# Side-chain swaps in a minibinder against a polyketide cyclase/dehydrase

The target was a polyketide cyclase/dehydrase from Actinomycetes.

Target sequence: MPNVTVSKELPVSKEQAWALLTDLSRYEEWLSLHQGWRSELPAELSQGAKVTEIIAIMGMANKIEWNFDSYEAPSTVRMSGTGMAGVKIAFTLSVQENGSGSAASIDADFSGQMVVGAIGTAIAKTARKELEQSLDTFAGLLG

Starting binder sequence: EETAEELFRKFLKGAREFIKEVEKEAEKAGPNNEKEREKERAKLIEFLIEMFIDMFAFIIDEEKEEKKKKKKQ

In silico complex, binder last:
């Protein structure tokens, strides 16, 4: 049930894009939501890994514990957690070949008892803006 | 290393902006049913209450972690 999908074409190989996309220690360089880590980061990502992040949307910071639901290098990784006000969040990060380069996509799923109507729409719109800007910055790091 | 005050002020600013976005989306559903608009406002109020509860818990946890770090020094 994806609520938001953003994508960006990249001038580098799938493997190069994947390496940056999955390097949690570099999220501070491009992911606008990212405010810091509150747990040790694993040397390698894997299904079942857990990390604690401080994320902020529109300046509203909160702690989230991500569970890595799947990890299929060098193509896709999915993580899920519960954010502020019981909003359940699942991110799927993926990379695919695109001509001589690649493309990165972020799919964000939001759910919860209160994630309906105008509230749900506002959440999705805010997330789309933040993720699109973040992918633009991400591409700039590779170009 | 933001202070509790800085985190709280950013949260209030963000909450105001989020409220505006929700009201904008609610108005698109039509302005002709006051009972429906009151239901939407009640849902937004409940959502904001949960957000504030989580924000206060977050700030409290962050202050506790800072005190623990200072005591280790």
């Amino acid at each position: 049930m994806p609520n938001v999908t953003v994508s960006k074409e990249l001038p580098v190989s799938k493997e190069q894009a994947w390496a940056l996309l999955t390097d949690l220690s570099r999220y501070e360089e491009w992911l606008s939501l990212h405010q810091g880590w509150r747990s040790e980061l694993p040397a390698e990502l894997s299904q079942g890994a857990k990390v604690t992040e401080i994320i902020a949307i529109m300046g509203m910071a909160n702690k989230i514990e991500w569970n890595f639901d799947s990890y299929e290098a060098p193509s896709t990784v999915r993580m899920s957690g519960t954010g502020m006000a019981g909003v359940k969040i699942a991110f799927t990060l993926s990379v695919q070949e695109n001509g001589s380069g690649s493309a990165a996509s972020i799919d964000a799923d939001f759910s919860g008892q209160m994630v309906v109507g105008a509230i749900g729409t506002a959440i999705a719109k805010t997330a789309r803006k933040e993720l699109e800007q973040s992918l633009d910055t991400f591409a700039g790091l590779l170009g | 290393e933001e202070t509790a005050e800085e985190l709280f002020r950013k949260f209030l600013k963000g909450a105001r902006e989020f409220i505006k976005e929700v009201e904008k989306e609610a108005e698109k559903a039509g302005p002709n049913n006051e009972k429906e608009r009151e239901k939407e406002r009640a849902k937004l109020i409940e959502f904001l209450i949960e957000m504030f509860i989580d924000m206060f818990a977050f700030i409290i946890d962050e202050e506790k972690e800072e005190k623990k770090k200072k005591k280790k020094q």

All structures and binding outcomes below were computed, not measured.

## 1. Binder positions 7, 30 and 61

Tyrosines in place of Leu7 and Gly30, with glutamate in place of Asp61, strengthened the modelled interaction. Tyr7 made a new contact with target Ala61, while Tyr30 had no steady partner. The longer Glu61 kept the salt bridge to target Lys63 and also packed against it. Binder Glu40 gained a hydrogen bond to the backbone of target Ala118. This mutant became the reference, the design to beat, with all three swaps carried forward.

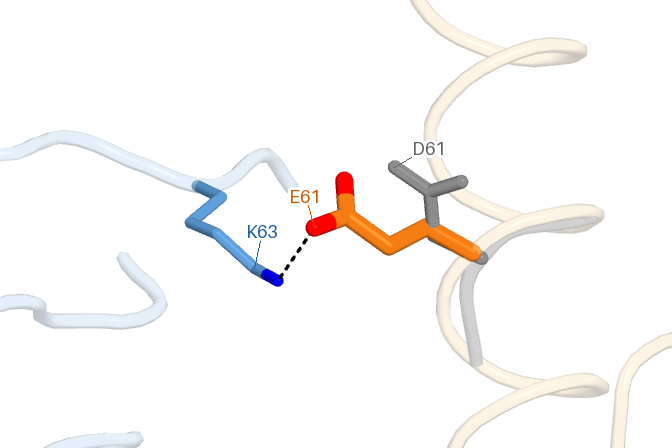
Glutamate in place of Asp61 near target Lys63, with the old side chain gray, the new one orange and target residues blue. Here and below, any dashes link polar atoms that lie close in one sampled model; the discussion ignores those that don't recur across predictions.

## 2. Binder positions 22 and 51

With isoleucines in place of Val22 and Met51, the modelled interaction became much weaker. Ile22 met target Ala118 and Ile119 as valine had. Met51 had spanned target Met60 and Met84, but Ile51 reached only Met84, suggesting that a shorter, branched chain fitted less well. The reference stood.

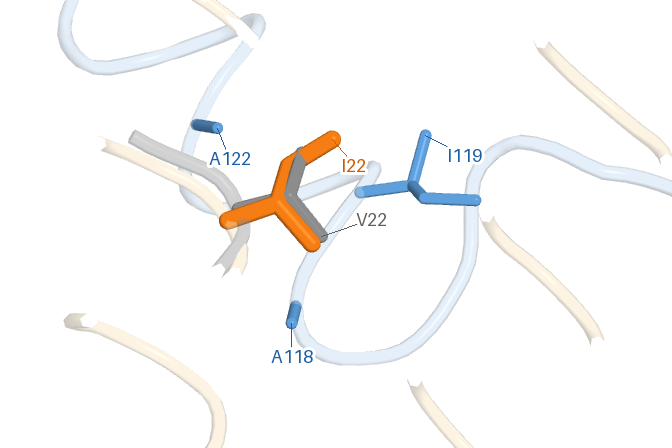
Isoleucine in place of Val22, with target Ala118, Ile119 and Ala122.

## 3. Binder positions 18 and 58

Leucine in place of Phe18 and tyrosine in place of Phe58 greatly weakened the modelled interaction. Phe18 had bridged target Met58, Ala122 and Ile123; the smaller leucine kept only Met58. Tyr58 hydrogen-bonded to target Arg38 but left Ala61 and Asn62. The new polar contact apparently could not offset the lost packing, and neither swap was kept.

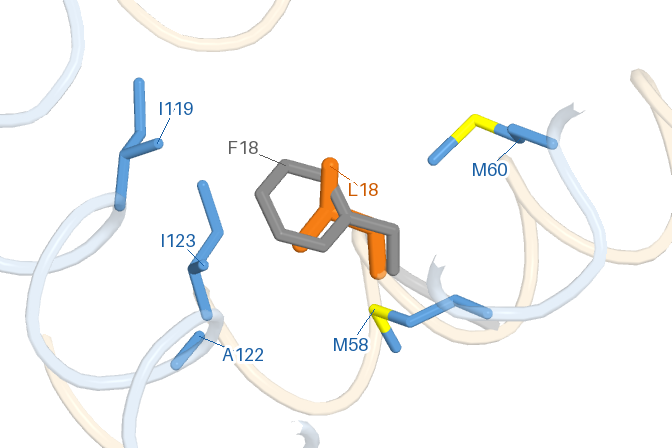
Leucine in place of Phe18, with target Met58, Met60, Ile119, Ala122 and Ile123.

## 4. Binder positions 18 and 25

Tyrosine in place of Phe18 and phenylalanine in place of Glu25 gave a far weaker modelled interaction. Tyr18 kept the old ring's partners and added target Met60, but brought a hydroxyl into nonpolar surroundings. Phe25 lay against target Gly117 and Ala118, giving up Thr121 and the salt bridge to Lys125. Either could have been costly, and both were dropped.

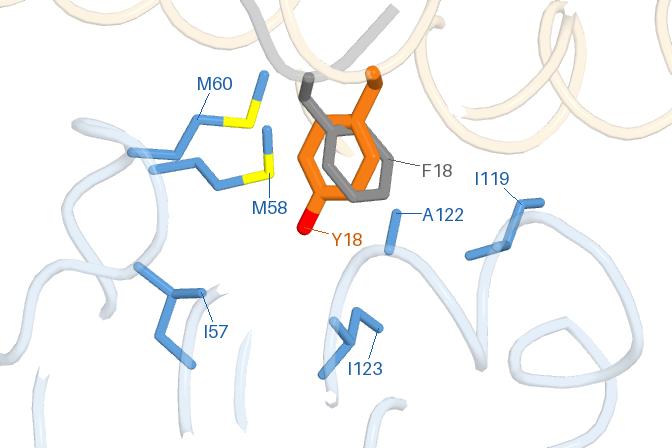
Tyrosine in place of Phe18, with target Ile57, Met58, Met60, Ile119, Ala122 and Ile123.

## 5. Binder positions 10 and 18

Leucine in place of Lys10, paired with tyrosine in place of Phe18, also left the modelled interaction much weaker. Position 10 only grazed the target before and after. Tyr18 traded target Met58 for Met60 and hydrogen-bonded to the backbone of Ile119. Two large losses sharing this tyrosine suggested that the site disfavored its hydroxyl, even when hydrogen-bonded. The reference was retained.

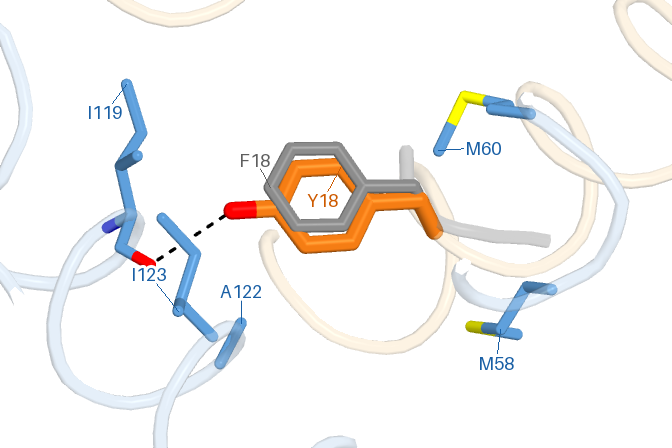
Tyrosine in place of Phe18, with target Met58, Met60, Ile119, Ala122 and Ile123.

## 6. Binder positions 25, 26 and 40

This mutant carried glycine in place of Glu25, arginine in place of Ala26 and glutamine in place of Glu40. Its modelled interaction was weaker, and it was set aside. Glycine, which tends to destabilize helices, lost the packing on target Thr121 and the salt bridge to Lys125, although binder Glu21 took up that pairing. Gln40 lost the hydrogen bond to target Ala118, which Arg26 only brushed.

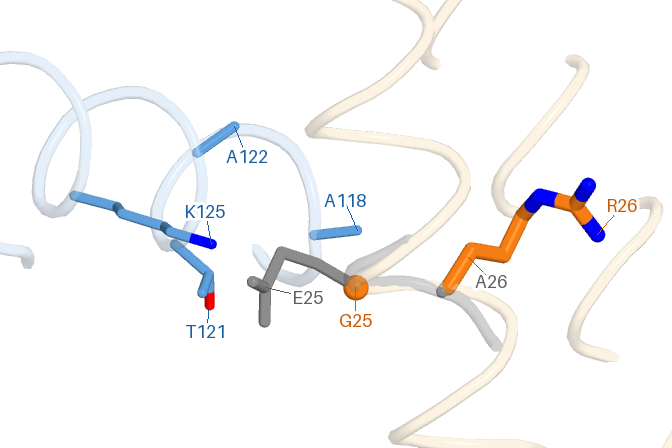
Glycine in place of Glu25 and arginine in place of Ala26, with target Ala118, Thr121, Ala122 and Lys125.

## 7. Binder positions 11, 14 and 18

Valine in place of Phe11, leucine in place of Gly14 and arginine in place of Phe18 weakened the modelled interaction sharply. Val11 lost the ring's packing on target Met60 and Met84, though Leu14 reached Gly59 and Met60. Arg18 hydrogen-bonded to the backbone of target Met58 but abandoned Ala122 and Ile123. Removing two rings probably left this hydrophobic patch poorly covered. None was kept.

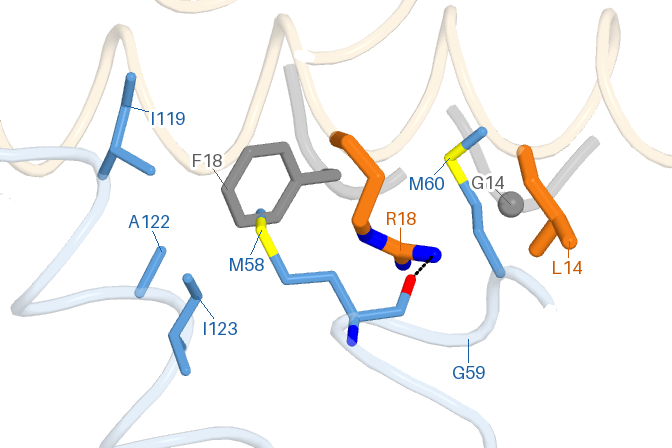
Arginine in place of Phe18 and leucine in place of Gly14, with target Met58, Gly59, Met60, Ile119, Ala122 and Ile123.

## 8. Binder positions 18 and 47

Methionine in place of Phe18 and tyrosine in place of Phe47 produced a much weaker modelled interaction. The flexible Met18 held target Met58 and Ile123 but missed Ala122. Tyr47 kept target Ala85, Met114 and Ile119 but lost Val87, perhaps because its hydroxyl suited that nonpolar site poorly. The reference remained.

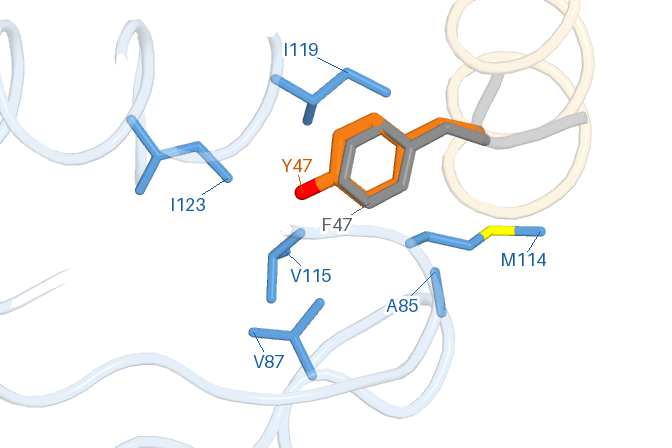
Tyrosine in place of Phe47, with target Ala85, Val87, Met114, Val115, Ile119 and Ile123.

## 9. Binder positions 21, 50 and 58

With aspartate in place of Glu21, methionine in place of Glu50 and histidine in place of Phe58, the modelled interaction weakened. Asp21 stayed peripheral, and Met50 kept the packing on target Ala85 and Met114. Phe58 had rested on target Ile54, Ala61, Asn62 and Lys63, a surface the smaller, more polar histidine only skimmed. Binder Glu62 also lost its salt bridge to target Arg38. The swaps were discarded.

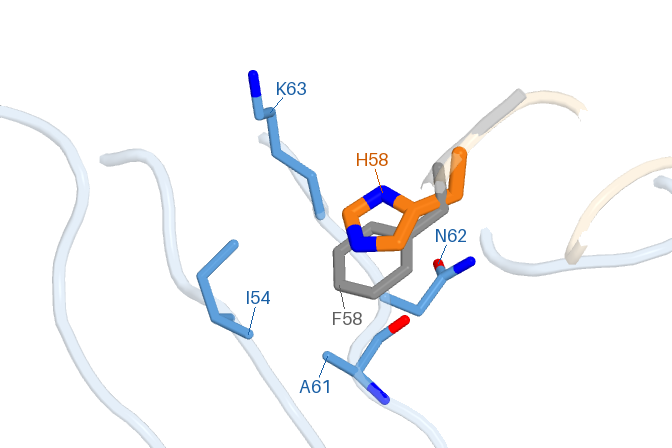
Histidine in place of Phe58, with target Ile54, Ala61, Asn62 and Lys63.

## 10. Binder positions 21, 43 and 61

Aspartate in place of Glu21, tyrosine in place of Lys43 and lysine in place of Glu61 made the modelled interaction weaker. Asp21 again made little contact. Tyr43 gained packing on target Met114, Val116 and Ile119 and a hydrogen bond to the Gln113 backbone. Lys61, however, replaced the salt bridge to target Lys63 with two neighboring positive charges, whose repulsion may have outweighed those gains. The reference held.

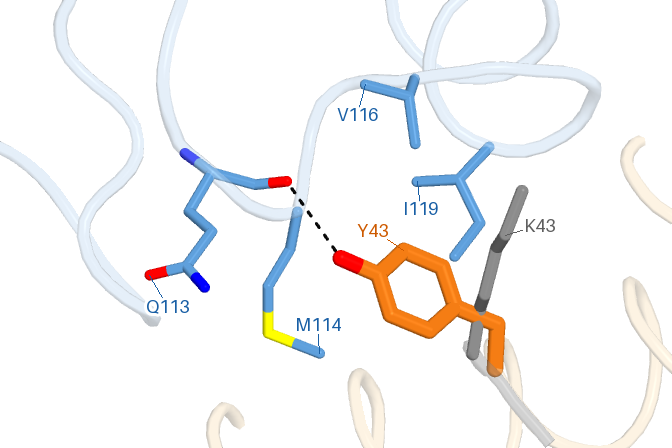
Tyrosine in place of Lys43, with target Gln113, Met114, Val116 and Ile119.

## 11. Binder positions 40, 50 and 54

A mutant with tyrosine in place of Glu40, phenylalanine in place of Glu50 and glutamate in place of Asp54 had a far weaker modelled interaction. Tyr40 packed against target Gly117 and Ala118 without the former hydrogen bond. Phe50 lost target Met114, and Glu54 kept the hydrogen bond to Ala85 but not to Asn62. The larger side chains may have disturbed the fit, and none was adopted.

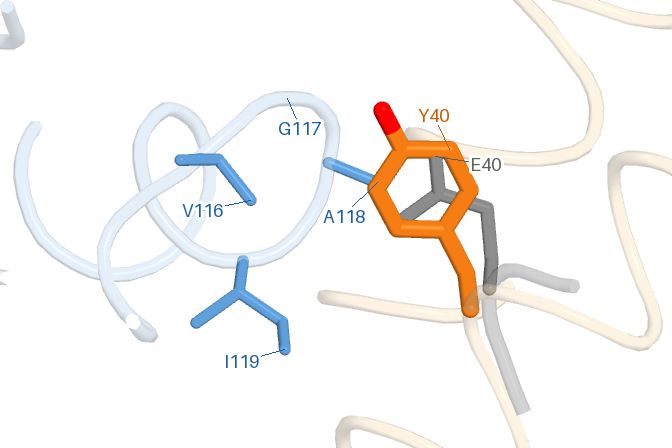
Tyrosine in place of Glu40, with target Val116, Gly117, Ala118 and Ile119.

## 12. Binder positions 15 and 46

Methionine in place of Ala15 and isoleucine in place of Glu46 left the modelled interaction essentially unchanged. They turned glancing contacts into packing on target Met60 and Met114, respectively. Meanwhile, binder Glu50 lost target Met114 and binder Asp54 lost target Asn62 and Met84, so gains and losses may have cancelled. The reference stayed.

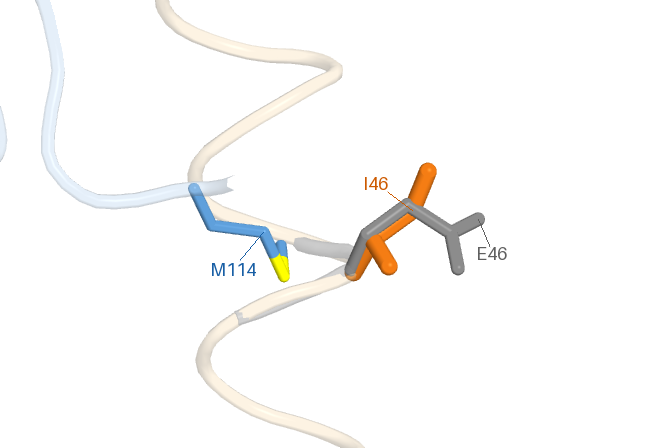
Isoleucine in place of Glu46, with target Met114.

## 13. Binder positions 50 and 55

Arginine in place of Glu50 and glutamate in place of Met55 made little difference to the modelled interaction. Arg50 packed against target Ala85 and Met114 as glutamate had, suggesting that the carbon stem mattered more than the charge. Position 55 remained in only light contact. Neither swap was carried forward.

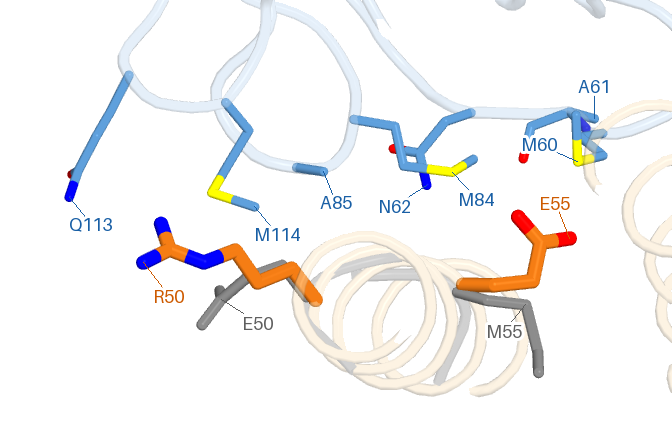
Arginine in place of Glu50 and glutamate in place of Met55, with target Met60, Ala61, Asn62, Met84, Ala85, Gln113 and Met114.

## 14. Binder positions 15 and 44

Aspartate in place of Ala15 and phenylalanine in place of Leu44 weakened the modelled interaction greatly. Asp15 put a charge near target Met58 and Met60, where shedding water would probably be costly. Phe44 gained packing on target Ile119, but its bulk may have displaced binder Glu40, which stopped packing on target Ala118. Both were dropped.

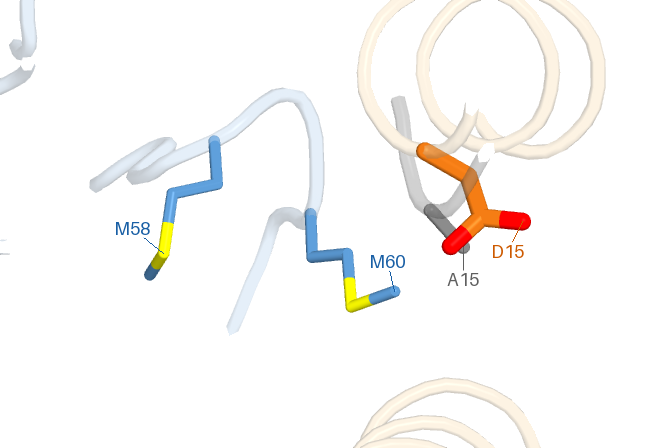
Aspartate in place of Ala15, with target Met58 and Met60.

## 15. Binder positions 21 and 55

With alanine in place of Glu21 and phenylalanine in place of Met55, the modelled interaction grew stronger. Ala21 only grazed target Ala122, as glutamate had, and Phe55 lay loosely near target Ala61, Asn62 and Met84. No firm contact was gained, so the contacts did not explain the result. This mutant became the reference.

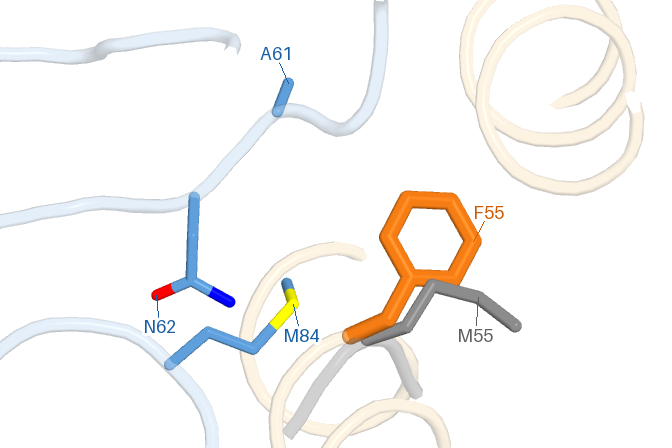
Phenylalanine in place of Met55, with target Ala61, Asn62 and Met84.

## 16. Binder positions 8 and 50

Histidine in place of Phe8 and glutamine in place of Glu50 left the modelled interaction about level with the new reference. Position 8 had no steady target contact either way, and neutral Gln50 preserved the packing on target Ala85 and Met114. Neither swap was kept.

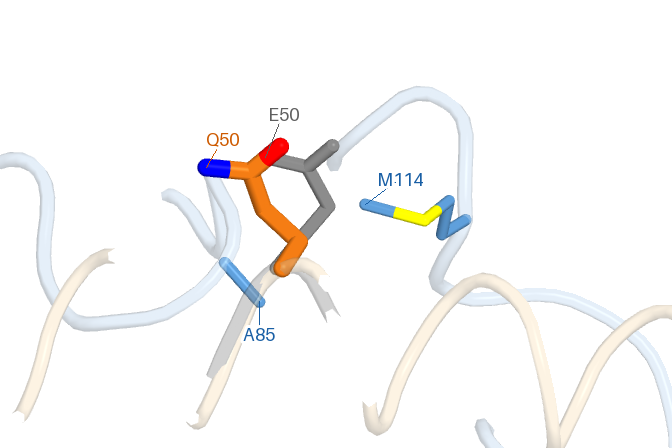
Glutamine in place of Glu50, with target Ala85 and Met114.

## 17. Binder positions 7, 10 and 43

Leucine in place of Tyr7, arginine in place of Lys10 and alanine in place of Lys43 scarcely changed the modelled interaction. Leu7 loosened the contact with target Ala61, while Arg10 replaced packing on target Gly59 with a hydrogen bond to its backbone, possibly an even trade. Position 43 remained marginal, and the reference stood.

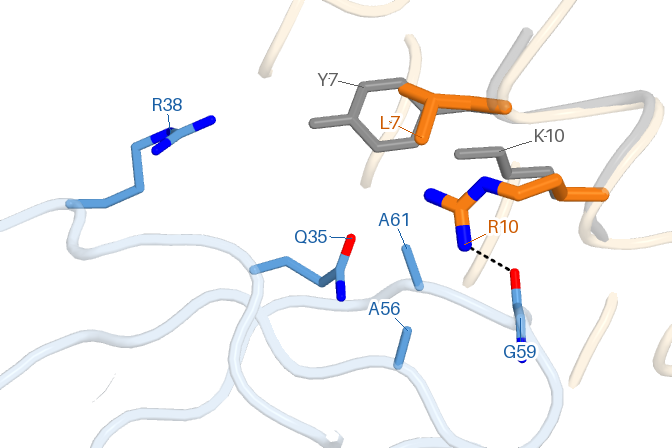
Arginine in place of Lys10 and leucine in place of Tyr7, with target Gln35, Arg38, Ala56, Gly59 and Ala61.

## 18. Binder positions 50 and 65

With glutamine in place of Glu50 and tyrosine in place of Glu65, the modelled interaction stayed about the same. Gln50 again kept its target partners. Tyr65 reached target Arg38 where glutamate had made no steady contact, but brought no evident benefit. The reference was retained.

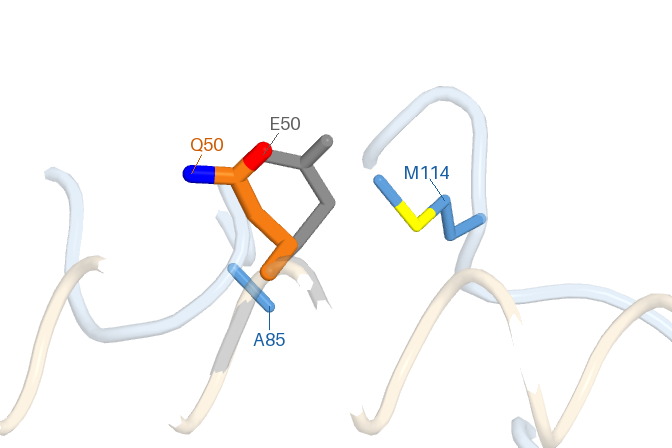
Glutamine in place of Glu50, with target Ala85 and Met114.

## The best design and what the target favored

Mutant 15 was best overall, with a confidently predicted interface and a much stronger modelled interaction than the starting binder. It carried Tyr7, Ala21, Tyr30, Phe55 and Glu61.

Final binder sequence: EETAEEYFRKFLKGAREFIKAVEKEAEKAYPNNEKEREKERAKLIEFLIEMFIDFFAFIIEEEKEEKKKKKKQ

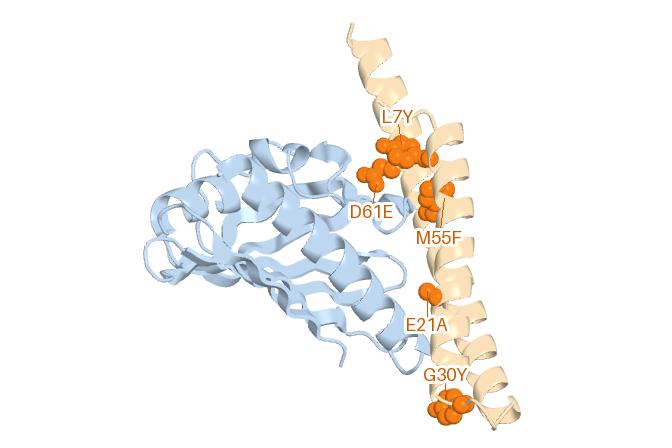
The final complex, with the target pale blue, the binder pale orange and side chains that differ from the start as orange spheres.

Because swaps always came in groups, preferences at single positions remained inferences. The predictions favored a hydrophobic center, with binder Phe11, Phe18 and Met51 over the target's Met58, Met60 and Met84 patch. Phe18 also reached target Ile123, and every mutant replacing it had a far weaker modelled interaction. Binder Val22 covered target Ala118 and Ile119, Phe47 covered Ala85, Val87, Met114 and Ile119, and Phe58 covered Ile54, Ala61 and Asn62.

Around this center, the predictions favored acidic binder residues: Glu25, Glu61 and Glu62 paired with target Lys125, Lys63 and Arg38, respectively, while Glu40 and Asp54 hydrogen-bonded to the target backbone at Ala118 and Ala85. Binder position 50 accepted long polar side chains regardless of charge. The predictions argued against shrinking the central rings or giving them hydroxyls, placing a charge beside the target's methionine patch, and facing target Lys63 with another positive charge.